An exposed hydrophobic patch with acidic residues along its rim poses a double problem: a binder has to cover the nonpolar side chains while leaving the carboxylates with water or a positive partner. Such was the site on this target, a carrier domain-containing protein from unclassified Deltaproteobacteria. Every structure and binding call below came from prediction, and none was measured.

Target sequence: MPMQQVIQILGDYIKEQYNANLNKQENIFESGIIDSLGFVNLIGFISETFGIEFEPDDLIEDNFYSLERMAQFIGQKKE

Starting design: MTPKQKQYKKLMKILREAIKKRIKILEDEVKNGKGDVKKKKRQIKKLKKILKKLEKAIEKVKKNGGNVDDDNIDDLTDALGAYLDVWAQ

Here is the predicted structure of the unmutated complex.
Amino acid sequence: MPMQQVIQILGDYIKEQYNANLNKQENIFESGIIDSLGFVNLIGFISETFGIEFEPDDLIEDNFYSLERMAQFIGQKKE
Amino acid sequence: MTPKQKQYKKLMKILREAIKKRIKILEDEVKNGKGDVKKKKRQIKKLKKILKKLEKAIEKVKKNGGNVDDDNIDDLTDALGAYLDVWAQ
């Protein structure tokens, strides 16, 4: 799955759940759009939608910084 | 167990280990005088407090046959929130 398609899916999820349009490079956490429960649900969405099995080392800022970073992480996890 | 309960239970365990690793890293950095030691000590104290709550929540889930209730979800979200705050600092 192309990274741009993953970015689109993630962005659509955020828009649908939080009525927000994030730039693909925008810091998700500093934006204030997603709280802790929202992040729990986001992890669940990623796991179910892309078939990702999260590990402790995956829970780092660089992987979740932005839609683009999450898409990069998802692509690496699936290879 | 529902797919959602499996997901929450798994994330609690993953987060527990992530917090443990972060505490160890911060403790080593404090010992070596690396960076803002005073800030790192505050982060360690916060992470240790939330780790204790998360570990109790995991034990409660085990005693409840693996079922995650609303209180466990609250504990998970609190732990994740505290962990994310350390990212921002």
């Amino acid at each position: 799955m192309p990274m741009q398609q993953v970015i689109q899916i993630l962005g659509d999820y955020i828009k649908e759940q939080y009525n927000a349009n994030l730039n693909k490079q925008e810091n998700i956490f500093e934006s204030g759009i997603i709280d802790s429960l929202g992040f729990v649900n986001l992890i669940g969405f990623i796991s179910e939608t892309f078939g990702i099995e999260f590990e402790p080392d995956d829970l780092i800022e660089d992987n979740f910084y932005s839609l683009e970073r999450m898409a990069q992480f998802i692509g690496q996890k699936k290879e | 167990m529902t797919p959602k309960q499996k997901q929450y239970k798994k994330l609690m365990k993953i987060l527990r280990e992530a917090i443990k690793k972060r505490i160890k890293i911060l403790e080593d950095e404090v010992k070596n005088g690396k960076g803002d030691v005073k800030k790192k000590k505050r982060q360690i104290k916060k992470l240790k407090k939330i780790l204790k709550k998360l570990e109790k929540a995991i034990e409660k889930v085990k005693k409840n046959g693996g079922n995650v209730d609303d209180d466990n979800i609250d504990d998970l979200t609190d732990a994740l929130g505290a962990y994310l705050d350390v990212w921002a600092q």

The 89-residue minibinder met the target with its first and third helices and served as the initial baseline. Substitutions always refer to the binder.

## Candidate 1: I14F, I73L

Binder Ile14 lay against target Phe54, Glu55, Pro56 and Leu59, while Ile73 had no steady partner. With I14F and I73L, the modelled interface deteriorated sharply, and no reliable complex emerged. A phenyl ring may have been too bulky at position 14, though it was not tested alone.

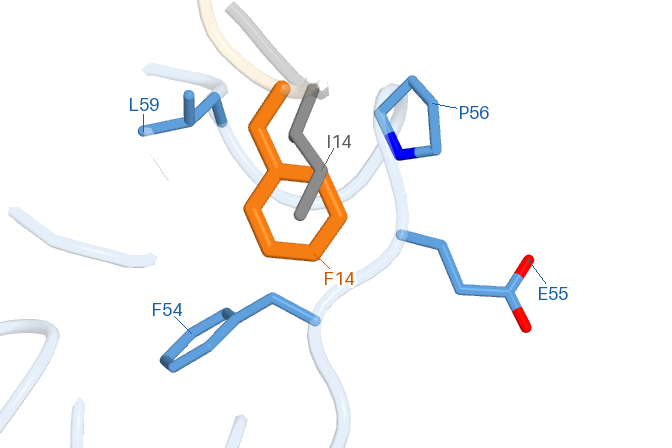
I14F beside target Phe54, Glu55, Pro56 and Leu59, with the old side chain gray, the new one orange and the target blue. These views use one predicted model apiece and draw its polar contacts as dashes; the text follows the consensus of the predictions, so the two can differ.

## Candidate 2: A18D

A18D put a carboxylate where a methyl group had touched target Leu59. The candidate ranked worse. Asp18 hydrogen-bonded to the backbone of target Asp57 and Leu59, but sat near the negative charge of Asp57, and binder Leu11, Leu76 and Leu80 all lost target Val40. Repulsion and lost packing probably outweighed the hydrogen bonds.

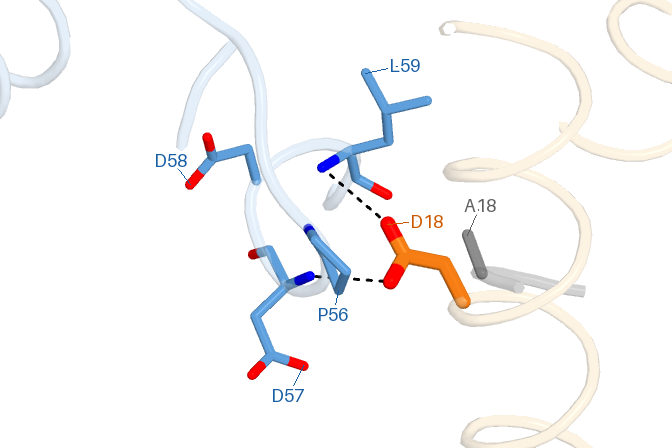
A18D with target Pro56, Asp57, Asp58 and Leu59.

## Candidate 3: I14L, L15M

I14L reshaped the side chain resting on target Phe54, Glu55, Pro56 and Leu59, and L15M replaced one that only grazed Leu59. The pair was inferior by the score. Both new residues kept the same partners, and binder Leu80 gained target Ser36, so the contacts left the decline unexplained.

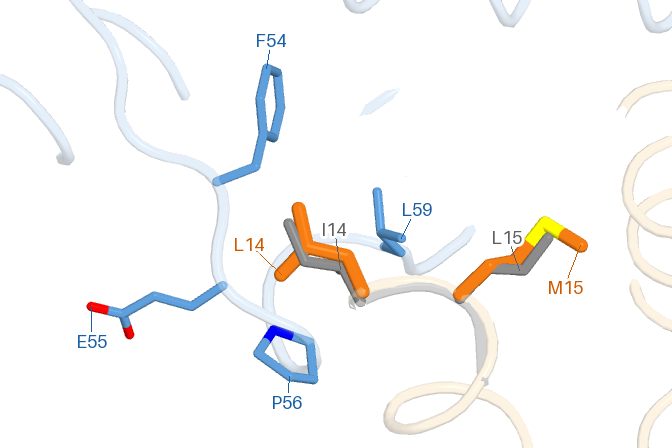
I14L and L15M near target Phe54, Glu55, Pro56 and Leu59.

## Candidate 4: Y8F, M12F, W87L

Binder Tyr8 covered target Val40, Met12 made no lasting contact, and Trp87 spanned target Phe29, Phe39, Ile60, Glu61 and Phe64. Together, Y8F, M12F and W87L were predicted to be very harmful. The model found no convincing pose. Losing the broad indole could have uncovered the target's aromatic cluster, but the other substitutions may have mattered too.

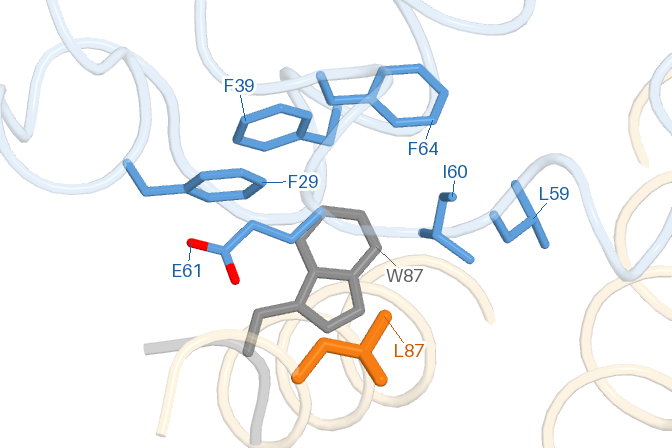
W87L among target Phe29, Phe39, Ile60, Glu61 and Phe64.

## Candidate 5: Y8M, L80Q, Y83F

Y8M and L80Q altered residues on target Val40, with Leu80 also touching Phe39. Y83F removed the hydroxyl from a tyrosine that lay on target Leu59 and hydrogen-bonded to its backbone. By the model, this candidate was far less likely to bind, and its placement was uncertain. Burying an amide and deleting a hydrogen bond were both plausible costs.

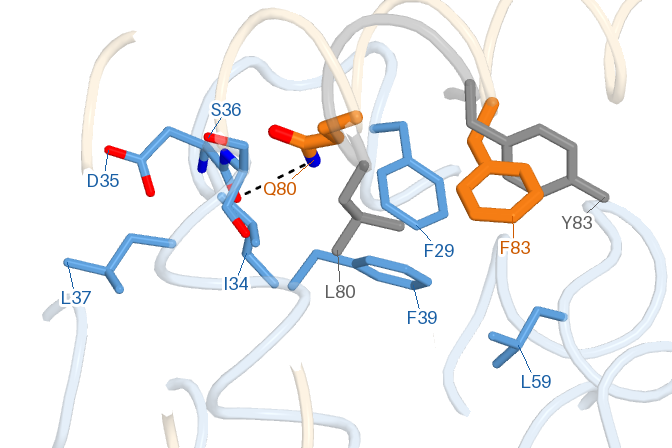
L80Q and Y83F with target Ser36, Leu37, Phe39 and Leu59.

## Candidate 6: Y8S, A18D, G81L

Binder Tyr8 touched target Val40, Ala18 touched Leu59, and Gly81 just brushed Ser36. Combining Y8S, A18D and G81L ranked far worse, with no dependable pose. A18D had already been unfavorable alone; less cover over Val40 or crowding at Ser36 may have added to the damage.

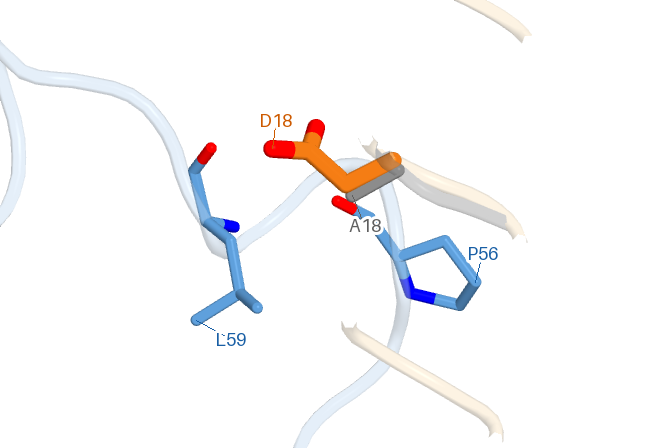
A18D laid onto the earlier design's pose, near target Pro56 and Leu59.

## Candidate 7: I73L, L84F

I73L changed a residue without a regular partner, and L84F enlarged one that met target Phe39. The modelled interface improved, and both were carried into the baseline. Phe84 reached target Phe29, Phe39 and Phe64, while Leu73 skimmed Leu37. Binder Leu15 settled onto target Leu59, and Trp87 gave up Phe64. Aromatic packing seemed the likeliest source of the gain, although the pair was not separated.

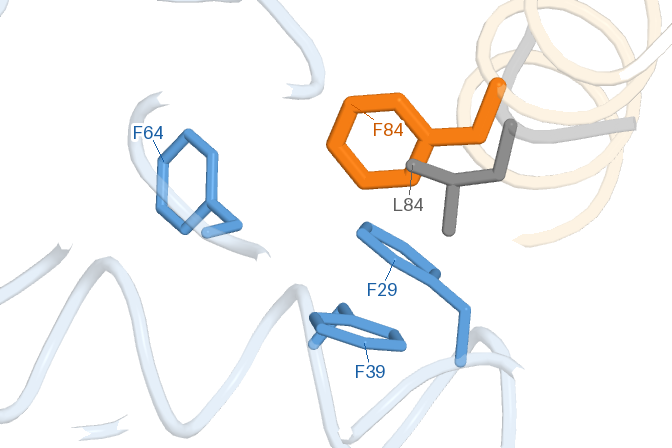
L84F facing target Phe29, Phe39 and Phe64.

## Candidate 8: Y8L, Y83M

Y8L and Y83M replaced the tyrosines on target Val40 and Leu59, the latter a backbone hydrogen-bond partner. The result was greatly inferior by the score and had no trustworthy pose. Hydrophobicity alone apparently could not stand in for at least one of these phenolic rings.

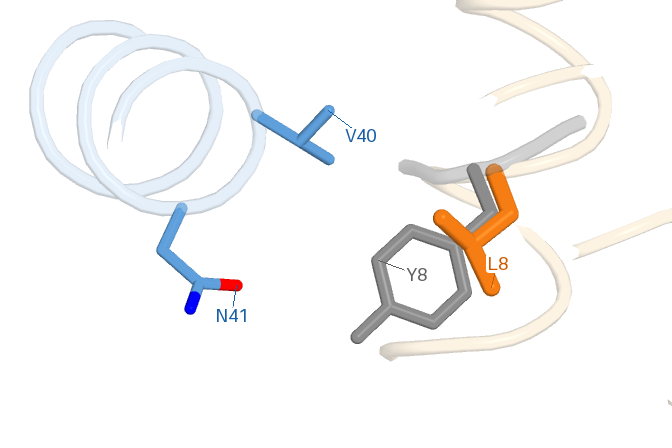
Y8L next to target Val40 and Asn41.

## Candidate 9: T77A

T77A trimmed a threonine that sat against target Ser36 and Leu37. It was predicted to be helpful and joined the baseline. Ala77 kept both partners, while binder Trp87 lost target Ile60. Alanine favors helices more than threonine does and may have fitted this close approach more easily.

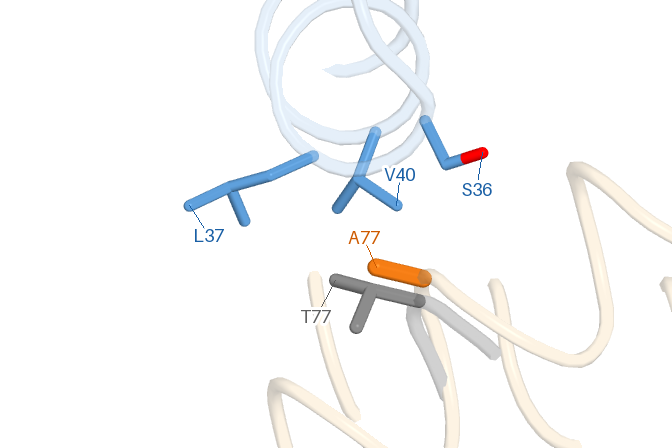
T77A against target Ser36, Leu37 and Val40.

## Candidate 10: A88S

A88S added a hydroxyl to a residue in marginal contact with target Glu61. The ranking stayed about the same, and the baseline was kept. Ser88 found no stable partner, suggesting that this end of the helix contributed little.

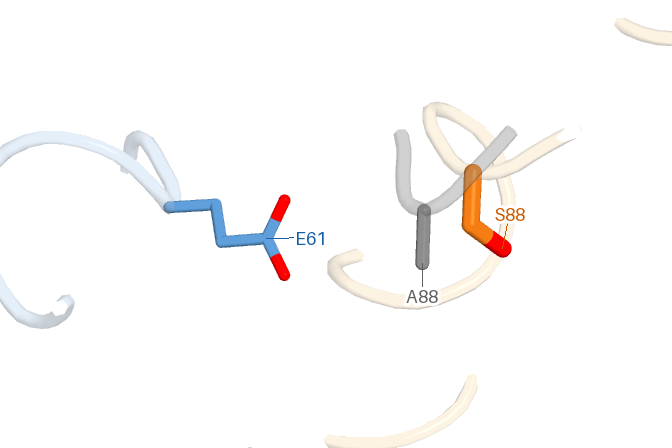
A88S near target Glu61.

## Candidate 11: E17D, A77Y, F84H

Binder Glu17 rested on target Pro56, Ala77 on Ser36 and Leu37, and Phe84 on Phe29, Phe39, Glu61 and Phe64. After E17D, A77Y and F84H, the modelled interface deteriorated badly and could not be placed with confidence. Tyrosine may have overfilled position 77, and polar histidine probably suited the phenylalanine cluster poorly, but neither effect was isolated.

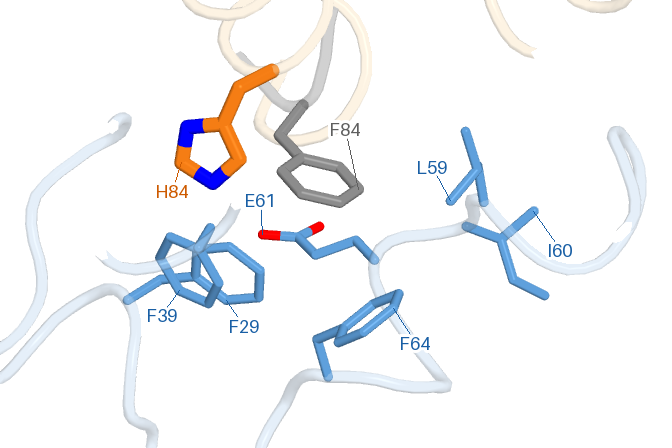
F84H laid onto the earlier design's pose, among target Phe29, Phe39, Glu61 and Phe64.

## Candidate 12: A18W

Binder Ala18, by now touching target Pro56 and Leu59, became tryptophan in A18W. This was predicted to be severely harmful, leaving no credible complex. Taken with the aspartate result, it suggested a tight space suited to a small, uncharged side chain.

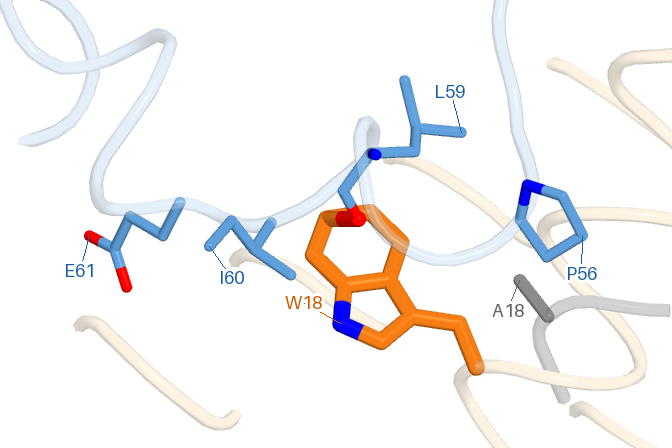
A18W with target Pro56, Leu59, Ile60 and Glu61.

## Candidate 13: I14S, L15I

I14S shortened the residue on target Phe54, Glu55, Pro56 and Leu59, and L15I moved the branch point of its neighbor on Leu59. The candidate ranked much worse. Ile15 held Leu59, but Ser14 traded its packing for a hydrogen bond to the Phe54 backbone. Contacts shifted elsewhere, with target Leu37 and Phe64 each losing a partner. The hydrogen bond probably could not repay the lost nonpolar surface.

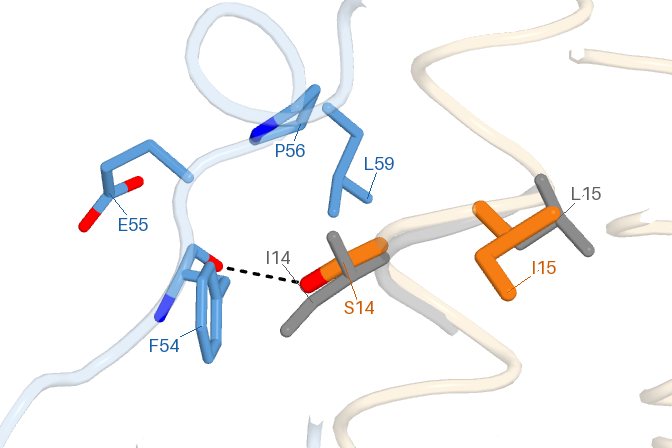
I14S and L15I beside target Phe54, Glu55, Pro56 and Leu59.

## Candidate 14: E17Q, K21R

E17Q neutralized the residue on target Pro56, and K21R changed the base paired with target Asp57. The combination was predicted to be harmless but no real gain, so it was not adopted. Gln17 stayed on Pro56, and Arg21 kept the salt bridge while also reaching Pro56. Both presumably did much the same work as their predecessors.

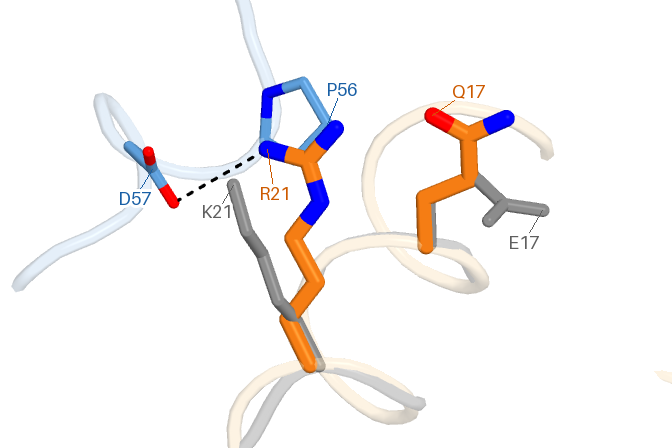
E17Q and K21R with target Pro56 and Asp57.

## Candidate 15: K21R, K46Q, W87L

Binder Lys21 paired with target Asp57, Lys46 on the second helix had no steady target contact, and Trp87 now only brushed Glu61. K21R, K46Q and W87L together were superior by the score and formed the new baseline. Arg21 again bridged to Asp57 and touched Pro56, Gln46 stayed clear, and Leu87 lightly met target Leu59, Ile60 and Glu61. With Phe84 on the aromatic cluster, the indole had perhaps become dispensable, but no single substitution could be credited.

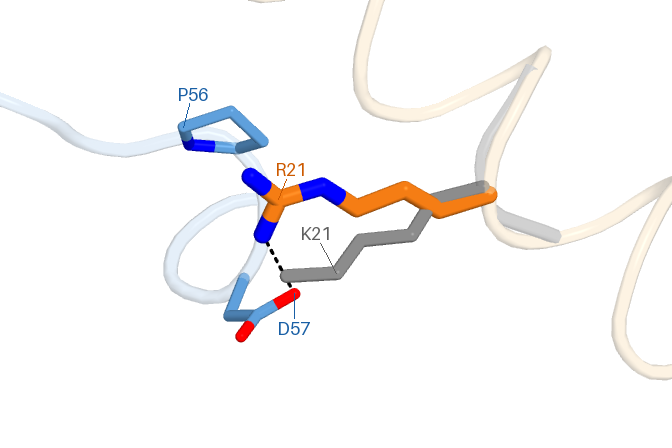
K21R beside target Pro56 and Asp57.

## Candidate 16: L15Y

L15Y placed a phenol where leucine had leaned on target Leu59. The model judged it much less likely to bind. Tyr15 kept Leu59, and binder Tyr8 gained a hydrogen bond to target Asn41. However, binder Leu11, Tyr83 and Phe84 lost their packing on Val40, Leu59 and Phe64, respectively. The larger ring seemed to disturb the seating of both helices.

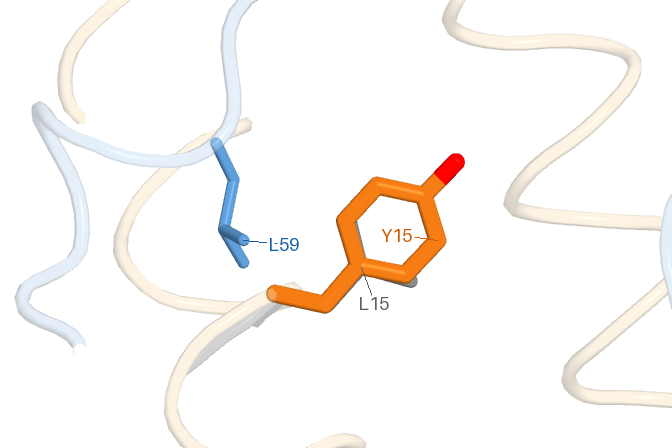
L15Y against target Leu59.

## Candidate 17: I14T

I14T put a smaller, more polar residue against target Phe54, Glu55, Pro56 and Leu59. The modelled interface held about level, and Ile14 was retained. Thr14 lost Phe54 but kept the rest, while binder Lys10, Leu11 and Leu87 added packing on target Glu53, Leu59 and Ile60. Threonine shares isoleucine's beta branch, which phenylalanine, leucine and serine lack, so shape may have mattered, though those three were tested only alongside other substitutions.

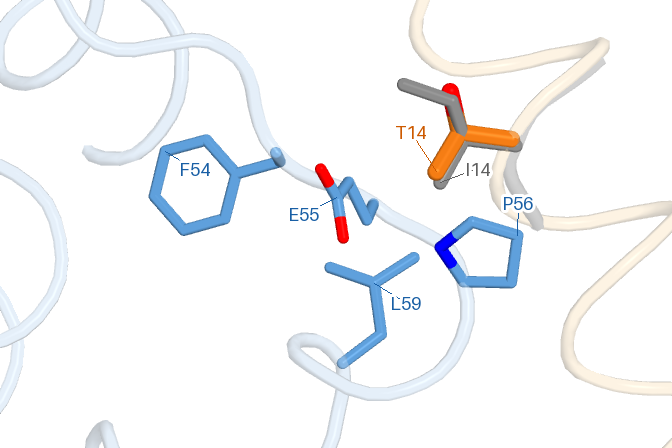
I14T with target Phe54, Glu55, Pro56 and Leu59.

## Candidate 18: E17Y

E17Y offered an aromatic ring to target Pro56, where the glutamate had rested. It ranked worse. Tyr17 touched Pro56 and binder Leu87 gained target Ile60, but Arg21 lost Pro56. The ring may simply have displaced a useful neighbor.

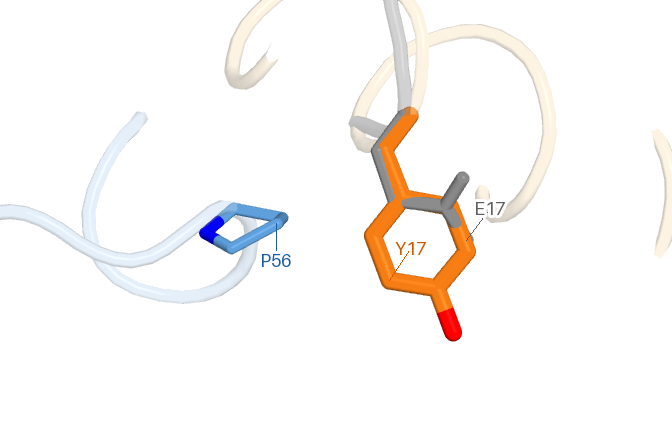
E17Y over target Pro56.

## What the target asks of a binder

Candidate 15 was the best overall, carrying K21R, K46Q, I73L, T77A, L84F and W87L. It ranked far better than the starting design, with a confidently predicted interface.

Final design: MTPKQKQYKKLMKILREAIKRRIKILEDEVKNGKGDVKKKKRQIKQLKKILKKLEKAIEKVKKNGGNVDDDNLDDLADALGAYFDVLAQ

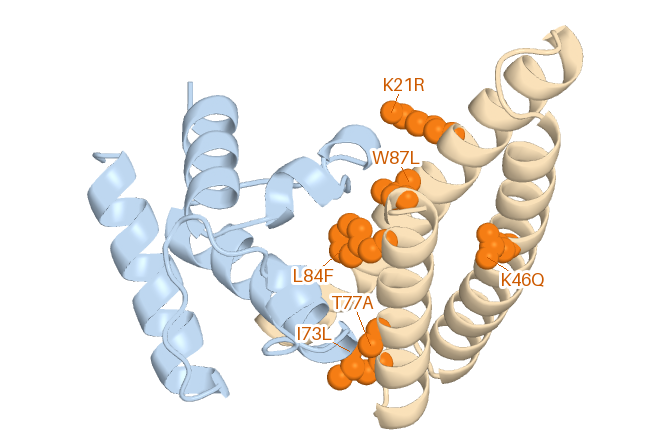
The final complex, with the target pale blue, the binder pale orange and side chains that differ from the start as orange spheres.

The predictions favored a closely fitted nonpolar center. Binder Tyr8, Leu11, Leu76 and Leu80 covered target Val40, Leu73 met Leu37, and Phe84 faced Phe29 and Phe64. Around target Pro56 and Leu59, the preferred set was a beta-branched residue at 14, leucine at 15 and alanine at 18. Alanine also suited position 77, against target Ser36 and Leu37.

At the rim, the favored design paired Lys10 and Arg21 with target Glu53 and Asp57, while Gln7 and Tyr83 hydrogen-bonded to the backbone of target Gly44 and Leu59. Tyr8 and Tyr83 looked worth keeping, although neither was changed alone. The predictions argued against large rings at 15, 17 and 18, against an acid beside target Asp57, and against gaining a hydrogen bond at the expense of hydrophobic packing.